Q: What is the target?

A: It is a KANL3/Tex30 alpha/beta hydrolase-like domain-containing protein from Actinomycetota, possibly just one domain of it.

Q: Here is its sequence: MAEGLGAAGLVLVAYPLHAPGRPDKQRDEHFPAIEVPCLFVSGTRDTFGTPEELTAATASIAGPVTHVWVEGGRHELKGADEQVVAAARDWLGSLG

The starting binder is this nanobody: QVQLVESGGGLVQAGGSLRLSCGASGTSSSIHYMGWYRQASGKQRELVASITSSGRTNYADSVKGRFTISRDNAKNTVYLQMNSLKPEDTAVYYCKAAILYRYYPRFYWGQGTQVTVSS

Modelled complex:
């Protein structure tokens, strides 16, 4: 998200869109300025941001957005390391 | 197939008002995000205002206090009330929607409506 990093894209794992129980205070005001491709990898049971909330929030990102969901996953994504790495690898390969 | 249709654009004098509408057709699914973007000749498309299904709004600094976004969930329609228009608001205005099909988000754009503000 920082200007001038020169990155080909951003990989955001379990992005903490909001604190649990506080969906009215979301961390997405900077999203419209993001022009690089983004991959969001999140659990479908993450109380820091539901699939519906993340879809709505990331729609404001100027660059391309890809979502990969870990079904049943919570914020910690316990046991999903291989899934997350595979998703990031495949997505990085699709940028090329 | 989902289609977004904009209306309400036109020619208006500086200081005037316009109300844009964007209706979504071809879906019974919930629309999680609707937003207005604009592109002036020779410039990049920029976010103007957005509203989520929960009612959260966002506005570009250049339009705060002058433009108001709202939605009618029953009609799958989003509105942009544009007051105190300035020549620099001249652009093609595009509607964007986001729909989540189970866990598969899709983004849709309208074809745009011209807004021209004369001095």
């Amino acid at each position: 998200m920082a200007e001038g990093l020169g990155a080909a894209g951003l990989v955001l794992v379990a992005y903490p869109l909001h604190a649990p129980g506080r969906p009215d205070k979301q961390r997405d005001e900077h999203f419209p300025a993001i022009e690089v491709p983004c991959l969001f990898v999140s659990g479908t049971r993450d109380t820091f941001g539901t699939p519906e909330e993340l879809t709505a929030a990331t729609a404001s990102i100027a660059g391309p957005v890809t979502h990969v969901w870990v079904e049943g996953g919570r914020h910690e994504l316990k046991g999903a390391d291989e899934q997350v790495v595979a998703a990031a690898r495949d997505w990085l390969g699709s940028l090329g | 197939q989902v289609q977004l249709v904009e209306s309400g654009g036109g020619l208006v004098q500086a200081g005037g008002s316009l109300r844009l509408s964007c209706g979504a057709s071809g879906t019974s699914s919930s629309i999680h995000y609707m937003g207005w973007y604009r592109q002036a000749s020779g410039k990049q498309r920029e976010l103007v205002a957005s509203i989520t299904s929960s009612g959260r709004t966002n506005y570009a600094d250049s339009v705060k206090g002058r433009f108001t976004i709202s939605r009618d969930n029953a009609k799958n329609t989003v509105y942009l009330q544009m007051n105190s228009l300035k020549p620099e608001d001249t652009a093609v205005y595009y509607c964007k929607a986001a729909i989540l099909y189970r866990y598969y988000p899709r983004f849709y754009w309208g074809q745009g409506t011209q807004v021209t503000v004369s001095s």

Which site are we considering?

A: A helical stretch of the target from E52 to S60, a strand from V65 to W69, and the adjoining loops. Numbering is sequential along each chain, not by an antibody scheme. All structures and binding effects here come from computation rather than measurement.

Q: In round one, would you expect Y33->T/T52->N/A98->G in the binder to destabilise the complex?

A: Yes, it is likely destabilised. The mutations touch all three binding loops, CDR1, CDR2 and CDR3. Neither this variant nor the start has a reliable placement on the target, so contacts cannot explain the result.

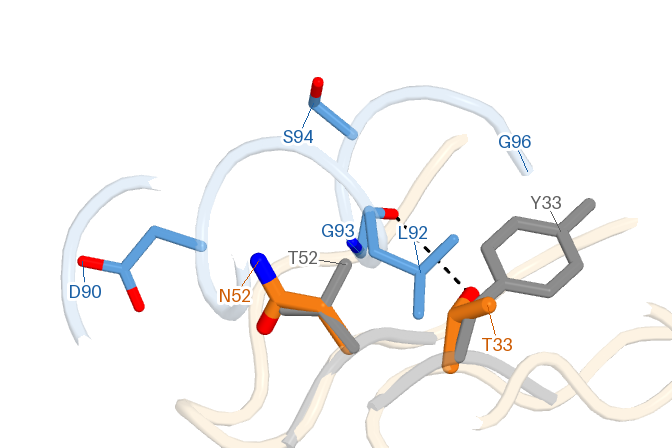
Y33->T/T52->N near target D90, L92 and S94, with the old binder overlaid on the new pose, old side chains gray, new ones orange and target residues blue. These views use one predicted model apiece and draw its polar contacts as dashes; the description keeps to bonds found in a majority of the models.

Q: What's H32->T/R106->N likely to do to binding?

A: Likely diminish it. CDR1 loses a ring and CDR3 a positive charge, but where either sits against the target is uncertain.

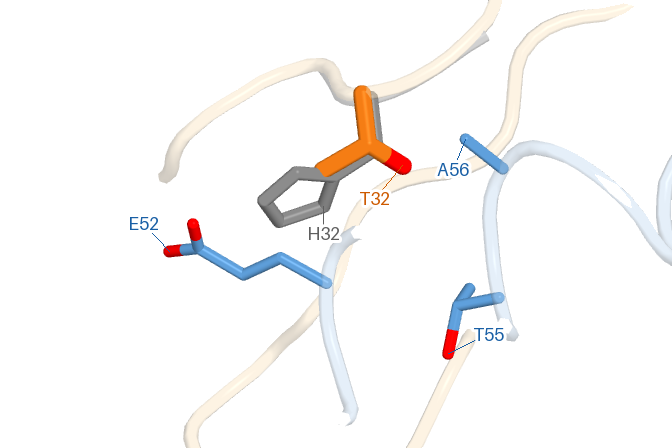
H32->T with target E52, T55 and A56.

Q: Is H32->K/Y33->D/R56->L/F107->I expected to increase affinity?

A: No; a decrease is expected. Charges change in CDR1 and CDR2, and CDR3 loses an aromatic ring, with no dependable binding mode emerging.

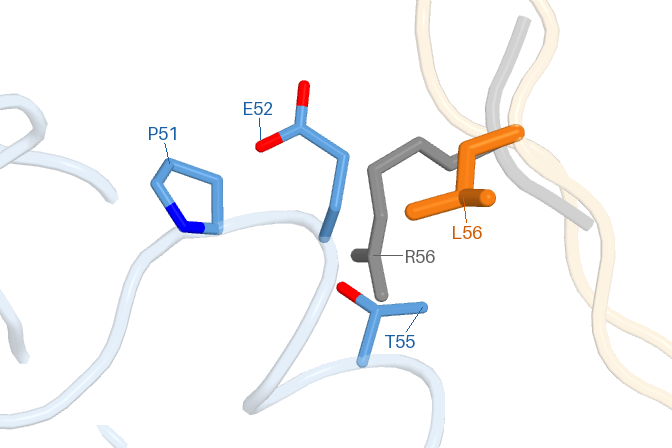
R56->L near target P51, E52 and T55, with the old binder overlaid on the new pose.

Q: Does the T52->S/R102->K variant bind more tightly or more loosely than the start?

A: More loosely, by prediction. Both swaps are conservative, keeping a hydroxyl in CDR2 and a positive charge in CDR3. No trustworthy contacts account for the decline.

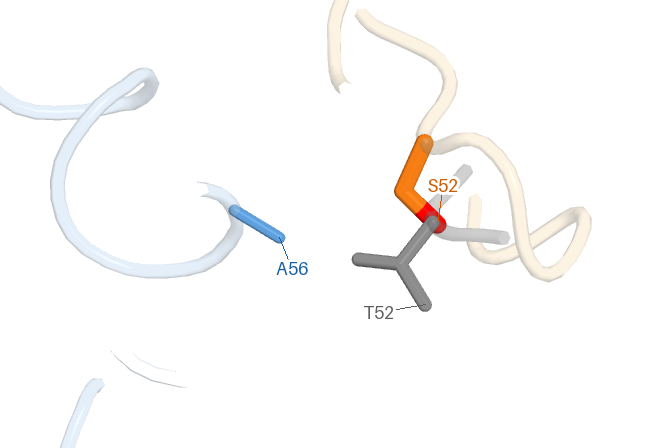
T52->S with target A56.

Q: Does Y33->R/N58->F reduce how well the binder holds on?

A: Yes, the predicted hold is reduced. CDR1 gains a charge and CDR2 a hydrophobic ring, but the docking remains too uncertain to interpret.

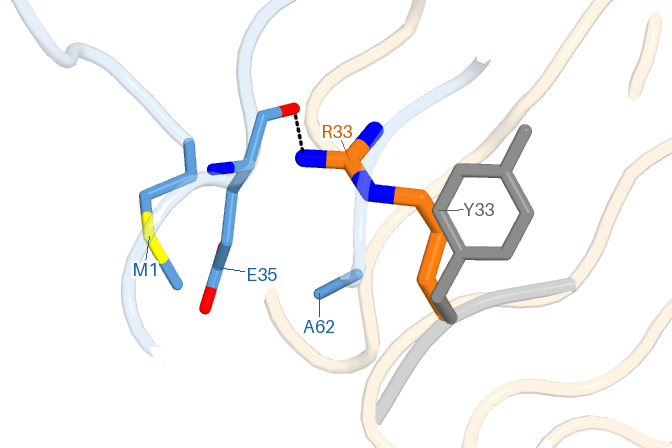
Y33->R near target M1, E35 and A62, with the old binder overlaid on the new pose.

Q: Does Y33->G/T52->I/Y103->S/F107->Y make the binder stickier?

A: No, it is modelled as less sticky. Two large tyrosines give way to small residues, though without a settled placement the cause is unclear. The start remains the best design so far.

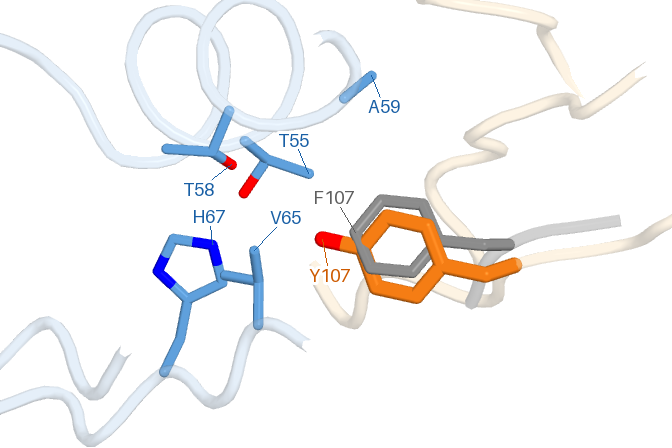
F107->Y with target T55, T58, A59, V65 and H67.

Q: Would you expect H32->T/F107->Y to destabilise the complex?

A: No, it is likely stabilised greatly, and both mutations carry forward. A credible pose appears, with binder T32 in CDR1 resting against target E52 and binder Y107 in CDR3 against target A59. Each mutation also occurs in an earlier losing combination, so the gain may depend on pairing them or on leaving out their earlier companions.

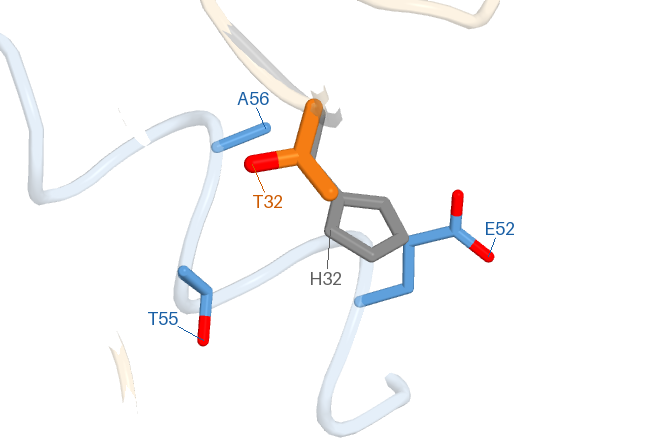
H32->T with target E52, T55 and A56.

Q: On that design, what's Y33->V/R56->H/L100->S/Y103->Q likely to do to binding?

A: Likely diminish it sharply, so the set is dropped. Beforehand, binder Y33 covers target A56, A59 and S60, while binder R56 hydrogen-bonds to target Q26 and forms a salt bridge with D28. Binder L100 and Y103 both lean on target P51, among other residues. Afterwards, the placement is unreliable again. Losing hydrophobic bulk and a charge pair together plausibly removes too much support.

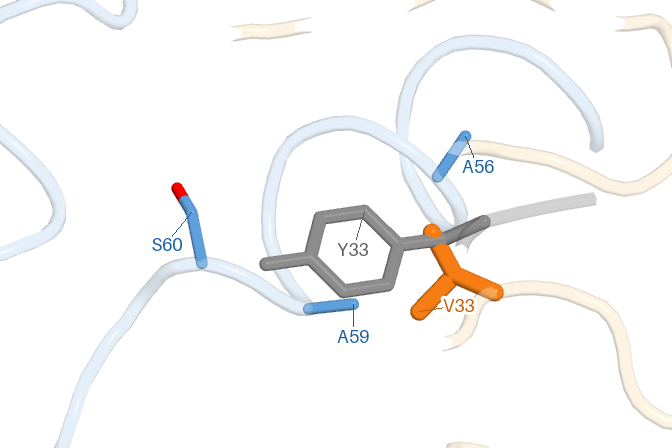
Y33->V with target A56, A59 and S60.

Q: Is P105->T/R106->N expected to increase affinity?

A: Yes, an increase is expected, and both are kept. In CDR3, P105 simply rests against target H67, whereas T105 adds a backbone-to-backbone hydrogen bond with it and a hydrogen bond to target W69. Proline lacks a backbone NH, so threonine may pair better with the strand. Binder N106 hydrogen-bonds to target T66, where arginine has no lasting contact.

The pose also shifts. Binder Y37, in the framework, gains a hydrogen bond to the backbone of target A59, and binder T52 gains one to target E52, while some packing elsewhere is lost. Neither mutation can take sole credit.

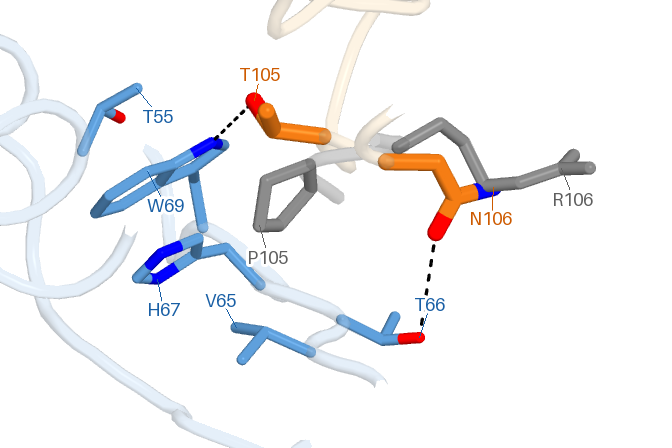
P105->T/R106->N near target T66, H67 and W69, with the old binder overlaid on the new pose.

Q: Does the Y33->M/Y107->W variant bind more tightly or more loosely than the best design so far?

A: More loosely, as modelled, so it is set aside. Binder M33 keeps target A56 but loses A59. Binder W107 gains a backbone hydrogen bond with target V65 but lacks tyrosine's bonds to target T55 and H67. Binder T52 and S54 also lose their bonds to target E52. These losses may outweigh the gain.

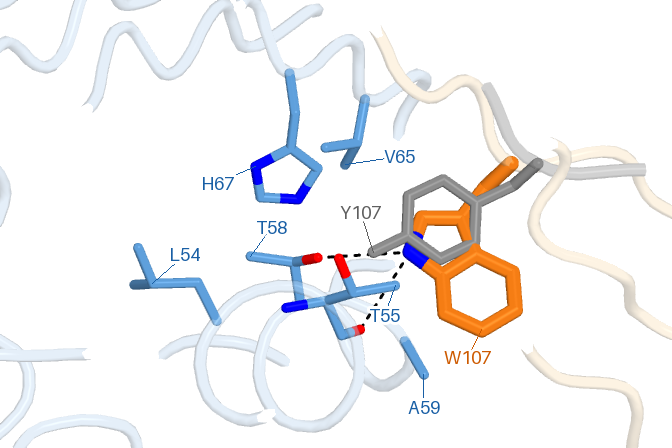
Y107->W with target T55, T58, A59, V65 and H67.

Q: Does T32->H/N106->Q/Y107->I reduce the binder's hold?

A: Yes, the predicted hold is much reduced, and none is kept. Binder T32 only grazes target T55, but binder N106 bonds to target T66, and binder Y107 spans the helix and strand. The variant has no reliable pose. Isoleucine may fill that space less well than a ring, although the other mutations could contribute.

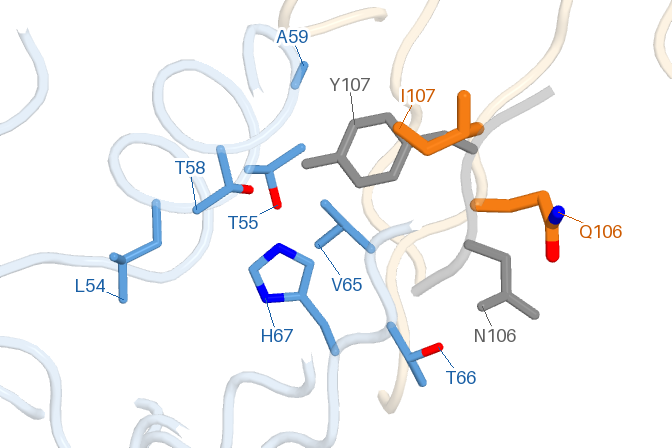
Y107->I/N106->Q with target T55, A59, V65, T66 and H67.

Q: Does S29->F/Y103->T/Y104->I/Y107->F make the binder stickier?

A: Yes, it is predicted to be stickier, and all four carry forward. Binder F107 gives up tyrosine's hydrogen bonds yet still nestles against target T55, A59 and V65, suggesting that the ring matters more than the hydroxyl. Binder T103 retains the backbone bond with target W69, which needs no large side chain. Binder I104 trades packing against target V68 for light contact along the strand, and position 29 in CDR1 has no steady contact either way. The contacts do not clearly explain the gain.

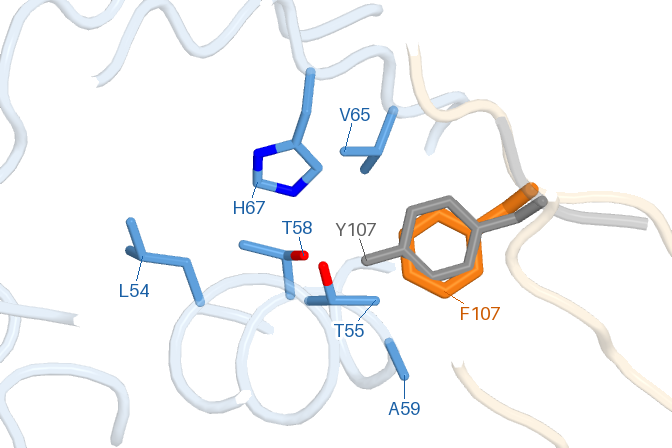
Y107->F with target T55, T58, A59, V65 and H67.

Q: Would you expect S30->P/I99->V/Y101->R to destabilise the complex?

A: No, it is likely stabilised, making this the best design so far. None of these positions consistently touches the target before or after, though binder T105 regains packing against target H67. An indirect effect on the shape of CDR1 or CDR3 is possible, but that is an inference.

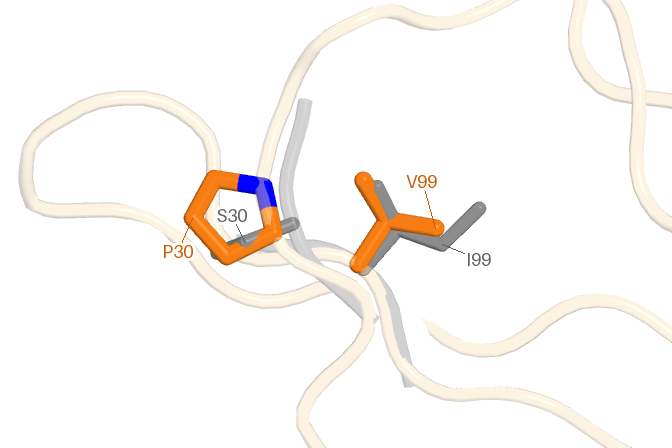
S30->P/I99->V, with no target residue close enough to be drawn.

Q: What's Y33->P/K96->F/I104->N likely to do to binding?

A: Likely diminish it greatly, so none is kept. Binder P33 touches target T55 and A56 but misses A59. At the base of CDR3, F96 lies against target A59 but cannot donate lysine's hydrogen bond to its backbone. Binder N104, like isoleucine, only brushes the strand. Target E52 gains contact with binder T32 but loses its hydrogen bond with S54 and salt bridge with R56 in CDR2. A poorer fit along the helix is a plausible cause.

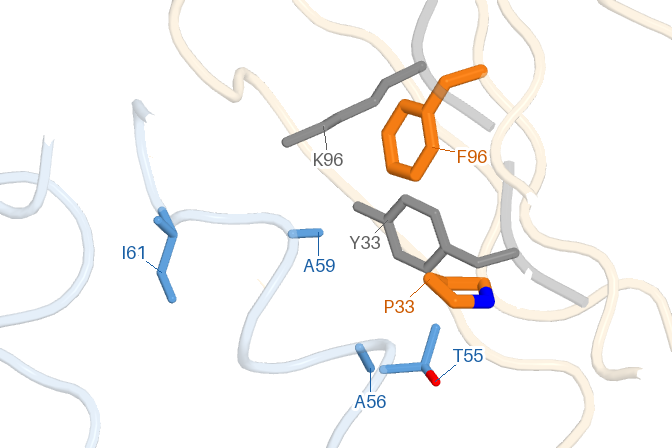
Y33->P/K96->F with target T55, A56, A59 and I61.

Q: Is N106->R/F107->Y expected to increase affinity?

A: No; little change is expected, so the binder keeps N106 and F107. Tyrosine restores hydrogen bonds to target T58, H67 and the T55 backbone, while arginine loses the one to target T66. The effects may cancel, or both may be small.

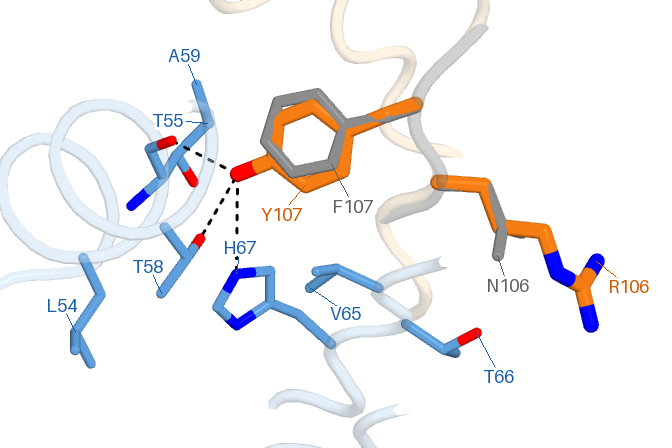
F107->Y/N106->R with target T55, T58, V65, T66 and H67.

Q: Does the I104->Y/T105->G variant bind more tightly or more loosely?

A: Far more loosely, by prediction, and it is dropped. Binder Y104 rests against target V68, as in earlier favored designs, which casts suspicion on the glycine without isolating it. Binder G105 keeps the backbone bond with target H67 but loses the packing there and the hydrogen bond to target W69, and it may make CDR3 floppier. Binder R56 also loses its salt bridge with target E52, and binder T103 its contact with target E71.

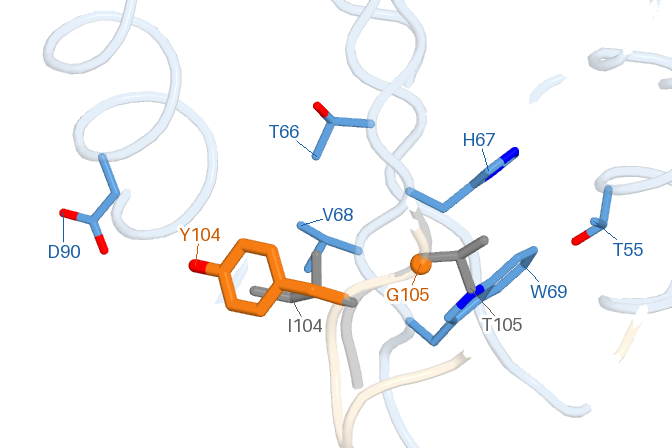
T105->G/I104->Y with target T66, H67, V68 and W69.

Q: Which design is best overall?

A: The one from round thirteen, predicted to bind far better than the start, with a confidently modelled interface. It carries S29->F/S30->P/H32->T/I99->V/Y101->R/Y103->T/Y104->I/P105->T/R106->N, and position 107 is back to phenylalanine.

Its sequence is: QVQLVESGGGLVQAGGSLRLSCGASGTSFPITYMGWYRQASGKQRELVASITSSGRTNYADSVKGRFTISRDNAKNTVYLQMNSLKPEDTAVYYCKAAVLRRTITNFYWGQGTQVTVSS

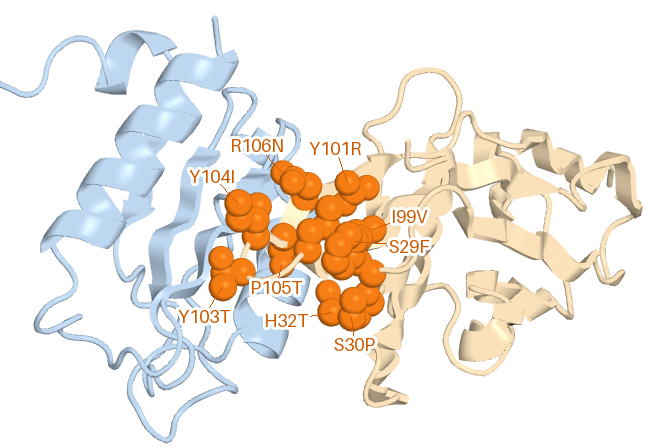
The whole final complex, with the target pale blue, the binder pale orange and side chains that differ from the start as orange spheres.

Q: What does this target want from a binder?

A: The predictions favor a CDR3 that pairs with the target's strand, through backbone bonds from binder T103 and T105 to target W69 and H67. Small polar side chains suit binder positions 105 and 106, where they add hydrogen bonds. Position 107 favors phenylalanine or tyrosine, lying between helix and strand.

Along the helix, the favored binder covers target A56 and A59 with the ring of Y33, and offers the A59 backbone hydrogen-bond donors from its own Y37 and K96. Its T52, S54 and R56 surround target E52 with small hydroxyl-bearing side chains and a positive charge.

The predictions disfavor combinations that replace binder Y33, K96 or R56, put glycine at 105, or put isoleucine or tryptophan at 107. Every round changes several residues, so these preferences for individual positions remain inferences.